Researcher: The target is an S-protein homolog from Lupinus, and the binder is a nanobody.

Target sequence: MMVGPRSHTLLFPLLLLVSLMGVSGGWWWDDFKYRHVYIKNGLDNGALLTFHCKSENKDDFGIKTLKSGEEFKFQFRPSFFTVTIFRCRFSWLEESHLFDIYDYSRDDLNCHDCYWSIMSDCPCRFDDDSHFYDICTFGYF

Starting nanobody: QVQLQESGGGLVQAGGSLRLSCAASGSVSSDSVMTWYRQAPGKQREWVATMLSDGKPLYASSVEGRFTLSRDNAKNTVYLQMNSLKPEDTAVYYCNLMQDFEVYWGQGTQVTVSS

The two are predicted to dock like this:
């Protein structure tokens, strides 16, 4: 039998300490610190999207390839010492374009889960209000 | 710098086979992706097949089951075995390579499938 109130009483303070200290394996505040970037192939005509993203902090996720409608996700913590930027080269057919898929100064106040659709004319960000990829005010470099 | 050279194109009758090669010279990374495209006269370039860095092949639906990718890492060469060729497979076939934040293109090889 569990130690009724005594076990419950001891367990309760212990759970609070673990939660406050974040020593549990699923610490909720770790998710709060992370940024998540989602890259979707929104290209027309079933074009294959190949891309490579790197940060100035030497984060490198390797070359990724997405069929139409497929999505890749990565996560990171923003740098304490520099503005975090992830620059990607996107390639499809004879096209090759650069775009900063994450820029802390541009993005951090707008999204901690930043969803992008790579489209032929421009990269578009998901709009939480409309529920579409219709923030297309960005351009490839 | 990397340079790509396609070879193995030619004239073949419908139902026949060809094997294309895309040979890369220079500093080829183990983390590279090589892709075959084709372009028929008057049409836009289209994706054919991709060899991922881990050796997994991907195919466009129009060629799946008929075309097969293979790779010889010692020669930095990717092969495209094209079987059961159809007149609509007639095109210039291009390979490209993505590595180290760069994209490289070959000059293409002509494939002509007669009916």
């Amino acid at each position: 039998m569990m130690v009724g109130p005594r076990s419950h009483t001891l367990l309760f303070p212990l759970l609070l300490l673990v939660s406050l200290m974040g020593v549990s394996g699923g610490w909720w505040w770790d998710d709060f610190k992370y940024r998540h970037v989602y890259i979707k192939n929104g290209l027309d005509n079933g074009a294959l999207l190949t891309f490579h993203c790197k940060s100035e902090n030497k984060d490198d996720f390797g070359i990724k390839t997405l069929k139409s409608g497929e999505e890749f996700k990565f996560q990171f913590r923003p740098s304490f010492f520099t503005v975090t930027i992830f620059r990607c080269r996107f390639s499809w057919l004879e096209e090759s374009h650069l775009f900063d898929i994450y820029d802390y100064s541009r993005d951090d106040l707008n999204c901690h889960d930043c969803y992008w659709s790579i489209m032929s004319d421009c990269p578009c960000r998901f709009d939480d209000d409309s529920h579409f990829y219709d923030i297309c005010t960005f351009g490839y470099f | 710098q990397v340079q790509l050279q396609e070879s193995g194109g030619g004239l073949v009758q419908a139902g026949g086979s060809l094997r294309l090669s895309c040979a890369a010279s220079g500093s080829v990374s183990s983390d590279s992706v090589m892709t075959w495209y084709r372009q028929a006269p008057g049409k836009q370039r289209e994706w054919v097949a991709t060899m991922l860095s881990d050796g997994k092949p991907l195919y466009a639906s129009s060629v799946e089951g008929r075309f097969t990718l293979s790779r010889d890492n010692a020669k930095n060469t990717v092969y495209l075995q094209m079987n059961s060729l159809k007149p609509e497979d007639t095109a210039v076939y291009y390979c490209n390579l993505m590595q180290d934040f760069e994209v490289y293109w070959g000059q293409g090889t002509q494939v002509t499938v007669s009916s």

Where do they meet?

Modeller: On a face of target strands carrying T50, H52, K54, T65, R87 and R89, bordered by loop residues L48, I63, L93 and E94. Numbering runs sequentially along each chain, without an antibody scheme. All structures and outcomes here are computed, and none is measured.

Researcher: Each trial starts from the best design so far, the parent. The first is S32A+D54S+M98F. Binder S32 in CDR1 grazes target I63, D54 in CDR2 has no stable contact, and M98 in CDR3 lies against target T50, F51, H52, I63 and R89. What happens?

Modeller: It ranks worse, so the parent stays. Binder F98 keeps the methionine's partners and adds target S91, while binder F101 loses target C88. The cost cannot be assigned to any one swap.

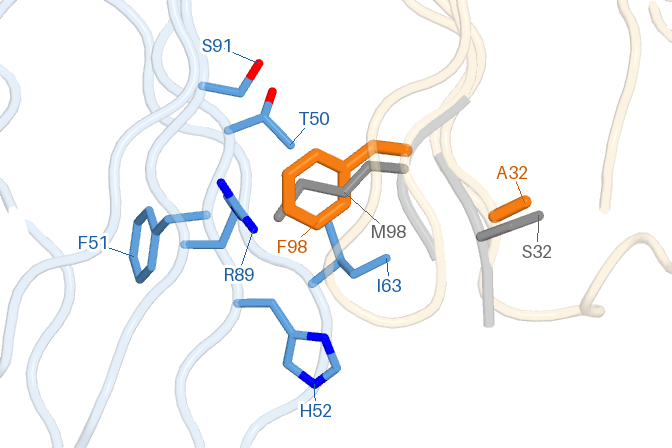
M98F and S32A near target T50, H52, I63, R89 and S91, with old side chains gray, new ones orange and target residues blue. These views use one predicted model apiece and draw its polar contacts as dashes; a bond that most other predictions lack is treated as absent in the text.

Researcher: What about P57K+M98F+F101M? Binder P57 in CDR2 has no lasting contact, and M98 sits as before. F101 in CDR3 touches target H52, K54, R87, C88 and L98, and its backbone hydrogen-bonds to target R89.

Modeller: Computed binding goes up, and all three swaps enter the parent. Binder K57 finds no partner, and F98 again adds target S91. M101 gives up target L98, keeps the rest and gains a backbone hydrogen bond to target H52. Binder D31 now bonds to the backbone of target I63, and binder V33 meets target T50. A flexible methionine may help the neighbouring ring settle, though neither swap is isolated.

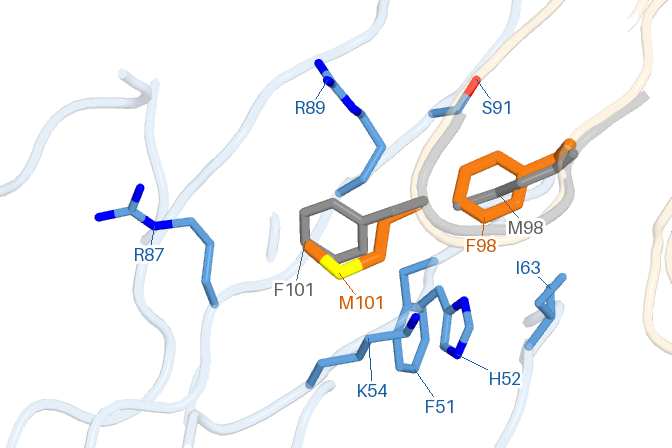
F101M and M98F with target F51, H52, K54, I63, R87, R89 and S91.

Researcher: How does D31S+M101K+E102W fare? Binder D31 holds target I63, M101 bonds to target H52 and R89, and E102 in CDR3 forms a salt bridge with that arginine.

Modeller: It ranks far worse, and the nanobody cannot be placed reliably. Adding a lysine beside target K54 and R87 while removing acidic groups plausibly makes a poor match for this positive patch.

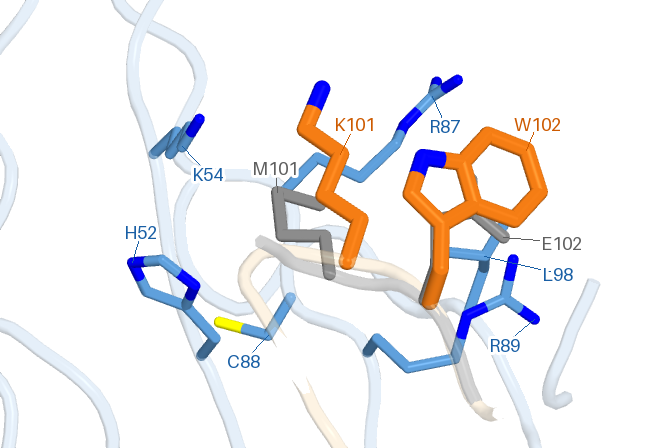
M101K and E102W laid onto the parent's pose, near target H52, K54, R87 and R89.

Researcher: Take D31L+F98L+E102Q. Binder D31 bonds to target I63, F98 spans the target strands from T50 to S91, and E102 pairs with target R89.

Modeller: Computed binding goes down sharply. Binder L98 keeps only target T50, F51 and I63. L31 merely brushes target I63, as Q102 does target R89, although binder V103 now leans on that arginine. Leucine seems too short to span the strands, and the lost polar interactions may matter too.

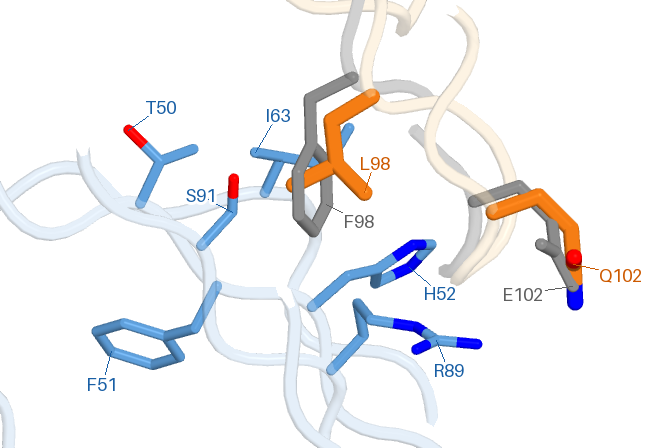
F98L and E102Q with target T50, F51, H52, I63, R89 and S91.

Researcher: And V33I+L52K+F98K? Binder V33 in CDR1 rests on target T50, L52 in CDR2 on target T65, and F98 on the patch around target H52.

Modeller: This ranks far worse, with no dependable arrangement of the complex. Lysine at binder position 98 would probably bury a charge near target R89, but the other swaps could share the blame.

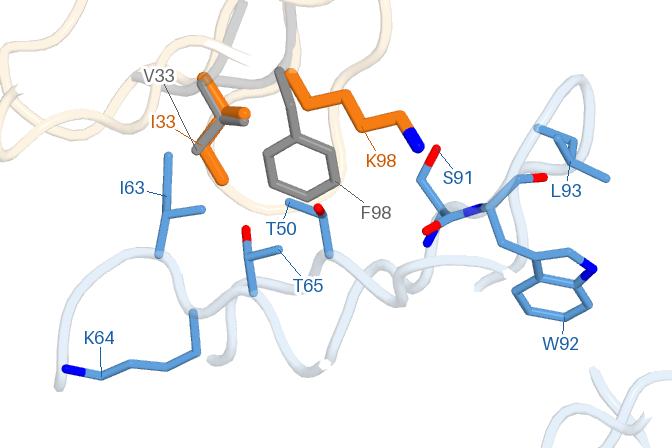
F98K and V33I laid onto the parent's pose, near target T50, I63, T65 and S91.

Researcher: T50I+L52A+L58I lies entirely in CDR2. Binder T50 skims target L48, L52 touches target T65, and L58 sits against target L48. What is predicted?

Modeller: It ranks worse. Binder I50 reaches target L48 and T65, A52 loses contact, and I58 shifts to target K67. Framework W47 also meets target K67 and bonds to the backbone of target G46. However, binder D31 and Y37 lose their hydrogen bonds to target I63 and L93, and binder D100 its salt bridge to target K54. Repacking this edge may shift the rest of the interface.

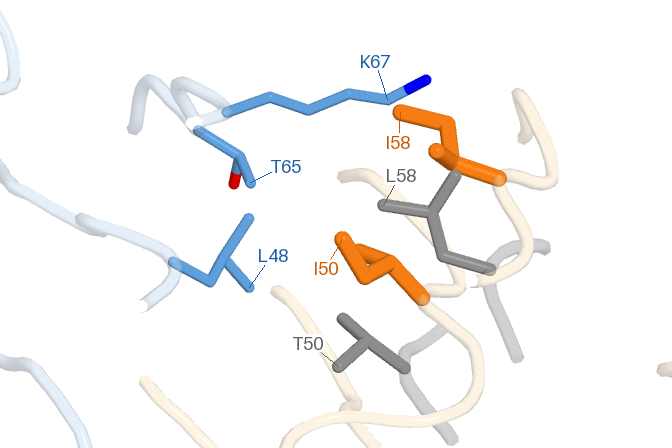
T50I and L58I with target L48, T65 and K67.

Researcher: What does V33S do alone, given that the valine rests on target T50?

Modeller: Computed binding goes down. The serine only grazes target I63 and T65. Binder M101 gains packing against target R89 but loses its bond to target H52, and binder D31 loses its bond to target I63. Valine's nonpolar bulk likely steadies the surrounding loops.

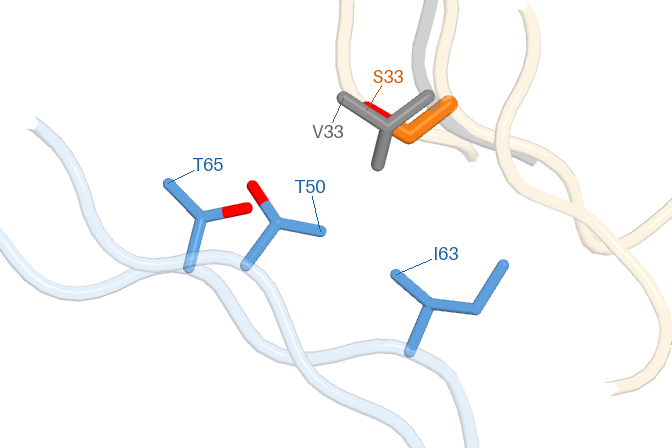
V33S with target T50, I63 and T65.

Researcher: And S29L? Binder S29, in CDR1, has no stable contact with the target.

Modeller: It ranks better and becomes the parent. The leucine has no stable contact either, so the contacts do not explain the gain.

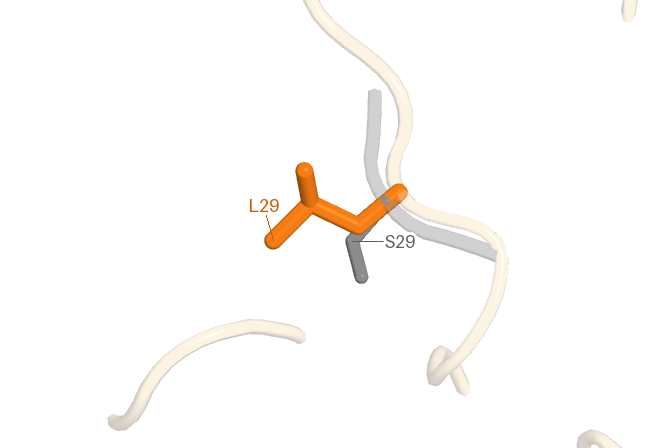
S29L, with no target residue near enough to draw.

Researcher: Consider D31I+F98D+D100E. Binder D31 bonds to target I63, F98 covers the patch around target H52, and D100 in CDR3 pairs with target K54.

Modeller: Computed binding drops steeply, and no trustworthy pose emerges. Aspartate at binder position 98 may be too small and too costly to strip of water, though its effect is not separated from the others.

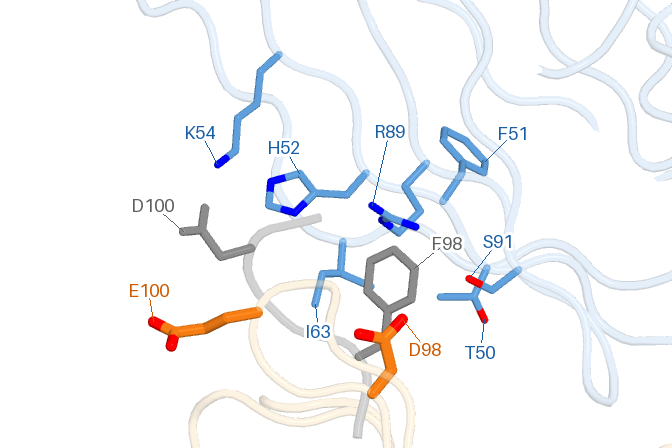
F98D and D100E with target T50, H52, K54, I63 and R89.

Researcher: What about F98W by itself? The phenylalanine touches target T50, F51, H52, I63, R89 and S91.

Modeller: It ranks far worse. Tryptophan keeps those partners and adds target F90, while binder D100 gains a backbone bond to target H52 and M101 presses on target R89. Yet binder D31 lets go of target I63, and V33 of target T50. The larger ring probably props CDR1 away, so touching more residues need not mean fitting better.

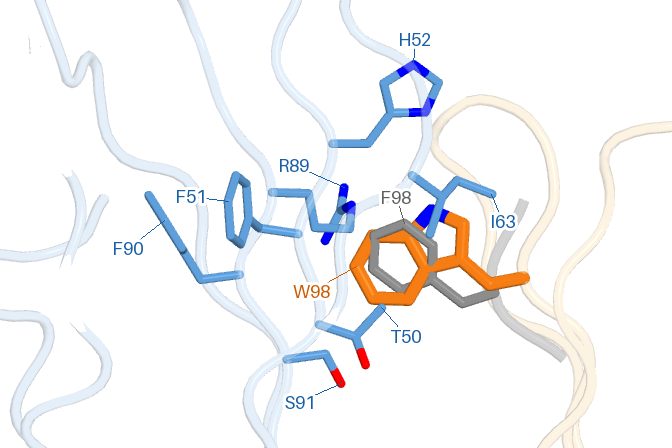
F98W with target T50, F51, H52, I63, R89, F90 and S91.

Researcher: In this parent, binder V33 touches target T50 and I63. How does V33K fare?

Modeller: Computed binding goes down a long way, leaving the nanobody's placement uncertain. A long, charged side chain presumably cannot fit where a compact, nonpolar one sits.

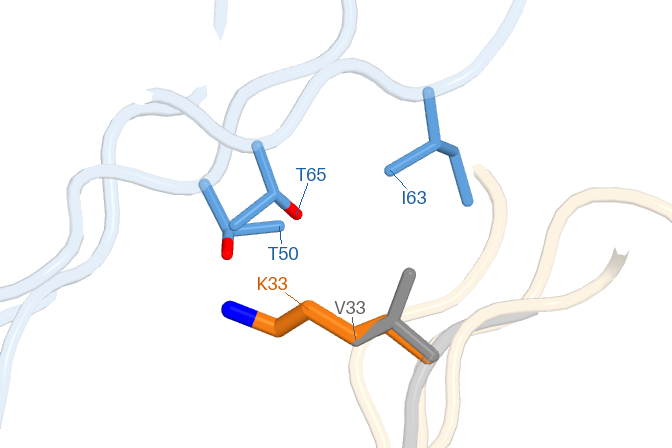
V33K laid onto the parent's pose, near target T50, I63 and T65.

Researcher: And S32R next door, where the serine just brushes target I63?

Modeller: The ranking is essentially unchanged, and the parent keeps its serine. Arginine also only brushes target I63, suggesting that this side chain lies mostly outside the interface.

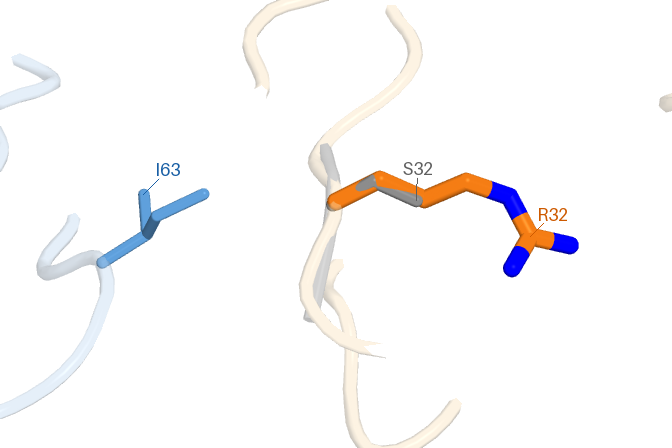
S32R with target I63.

Researcher: Take T50Y+F98W+M101E. Binder T50 skims target L48, F98 covers the patch around target H52, and M101 lies along target H52, K54, R87 and C88.

Modeller: The trial ranks far worse and yields no credible pose. F98W is harmful alone and likely contributes, so this says little about whether glutamate could suit the positive patch.

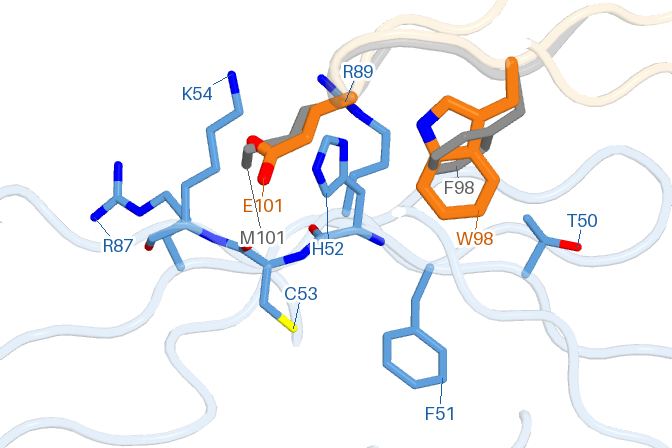
F98W and M101E laid onto the parent's pose, near target T50, H52, K54, R87 and R89.

Researcher: What of T50I+M101V+V103I? Binder T50 and M101 sit as just described, and V103 in CDR3 lightly touches target R89, S91 and S96.

Modeller: Computed binding falls markedly. Binder I50 settles against target L48, and I103 against target R89 and S96. V101 keeps the backbone bonds but no longer reaches target R87 or C88. Binder E102 loses its salt bridge, L58 loses target L48, and F98 loses target I63. Binder D31 meets target G62 and nears the like charge of target D60. Valine may be too short, and the isoleucine at 103 may disturb the salt bridge.

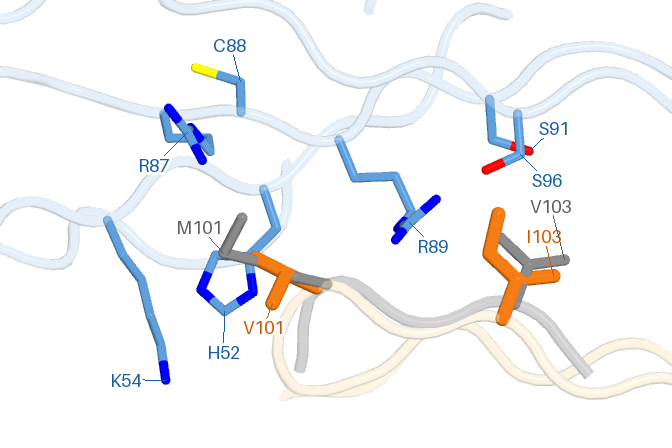
M101V and V103I with target H52, K54, R87, C88, R89 and S96.

Researcher: How about V33W+L52M+D100W? Binder V33 touches target T50 and I63, L52 touches target T65, and D100 pairs with target K54.

Modeller: It ranks far worse, and the complex is too uncertain for contacts to be read. Crowding by the tryptophans and removal of the salt bridge are both plausible causes.

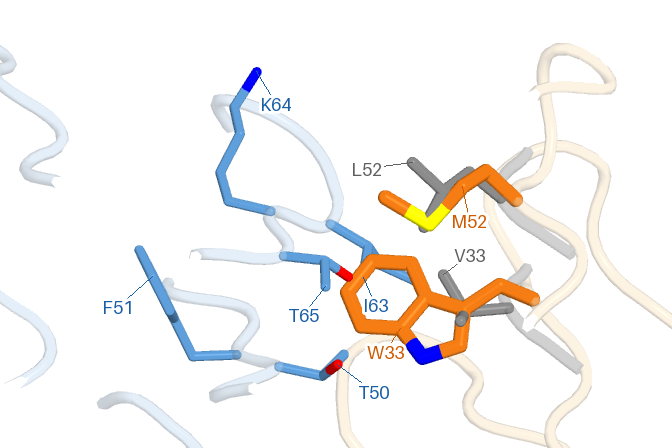
V33W and L52M laid onto the parent's pose, near target T50, I63 and T65.

Researcher: And V33T+F98N+M101I? Binder V33 and F98 share target T50 and I63, while M101 stretches from target H52 to R87.

Modeller: Computed binding goes down heavily, with no convincing placement. Threonine and asparagine bring polar groups into what was nonpolar packing, which may loosen it, and branched isoleucine may lack methionine's reach.

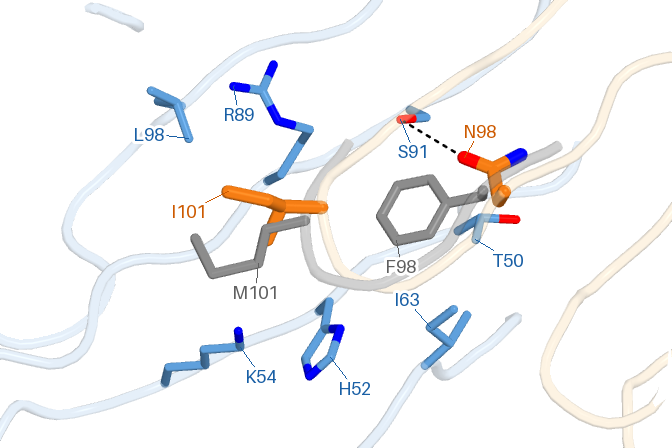
F98N and M101I with target T50, H52, K54, I63 and R89.

Researcher: Which design comes out best overall?

Modeller: The one carrying S29L+P57K+M98F+F101M. It ranks far better than the start, and its interface is predicted with confidence.

Final sequence: QVQLQESGGGLVQAGGSLRLSCAASGSVLSDSVMTWYRQAPGKQREWVATMLSDGKKLYASSVEGRFTLSRDNAKNTVYLQMNSLKPEDTAVYYCNLFQDMEVYWGQGTQVTVSS

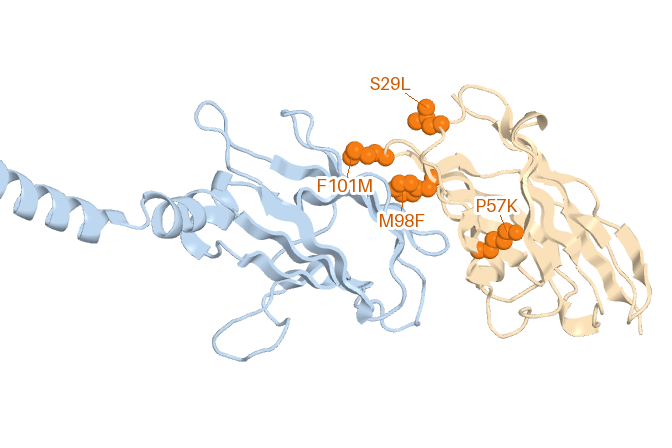
The whole final complex, with the target pale blue, the binder pale orange and side chains that differ from the start as orange spheres.

Researcher: So what does this target want from a binder?

Modeller: The predictions favor a closely fitted nonpolar core. Binder position 98 suits phenylalanine, spanning the target strands, and position 33 suits compact valine, against target T50 and I63. At 101, long, flexible methionine reaches target R87 and C88 while its backbone bonds to target H52 and R89, though that preference rests on combined swaps.

Around the core, they favor acidic side chains: binder D100 for target K54, E102 for target R89, and D31 for the backbone of target I63. At the edges, binder W47 and L58 cover target L48, L52 covers target T65, Y37 and W105 hold target L93, and R45 pairs with target E94. Leucine at binder position 29 helps for no visible reason, and 32 tolerates arginine.

The predictions argue against tryptophan at binder position 98 and serine or lysine at 33. Less directly, they disfavor small, polar or charged residues at 98, charged or branched ones at 101, and extra packing that comes at the cost of existing hydrogen bonds and salt bridges.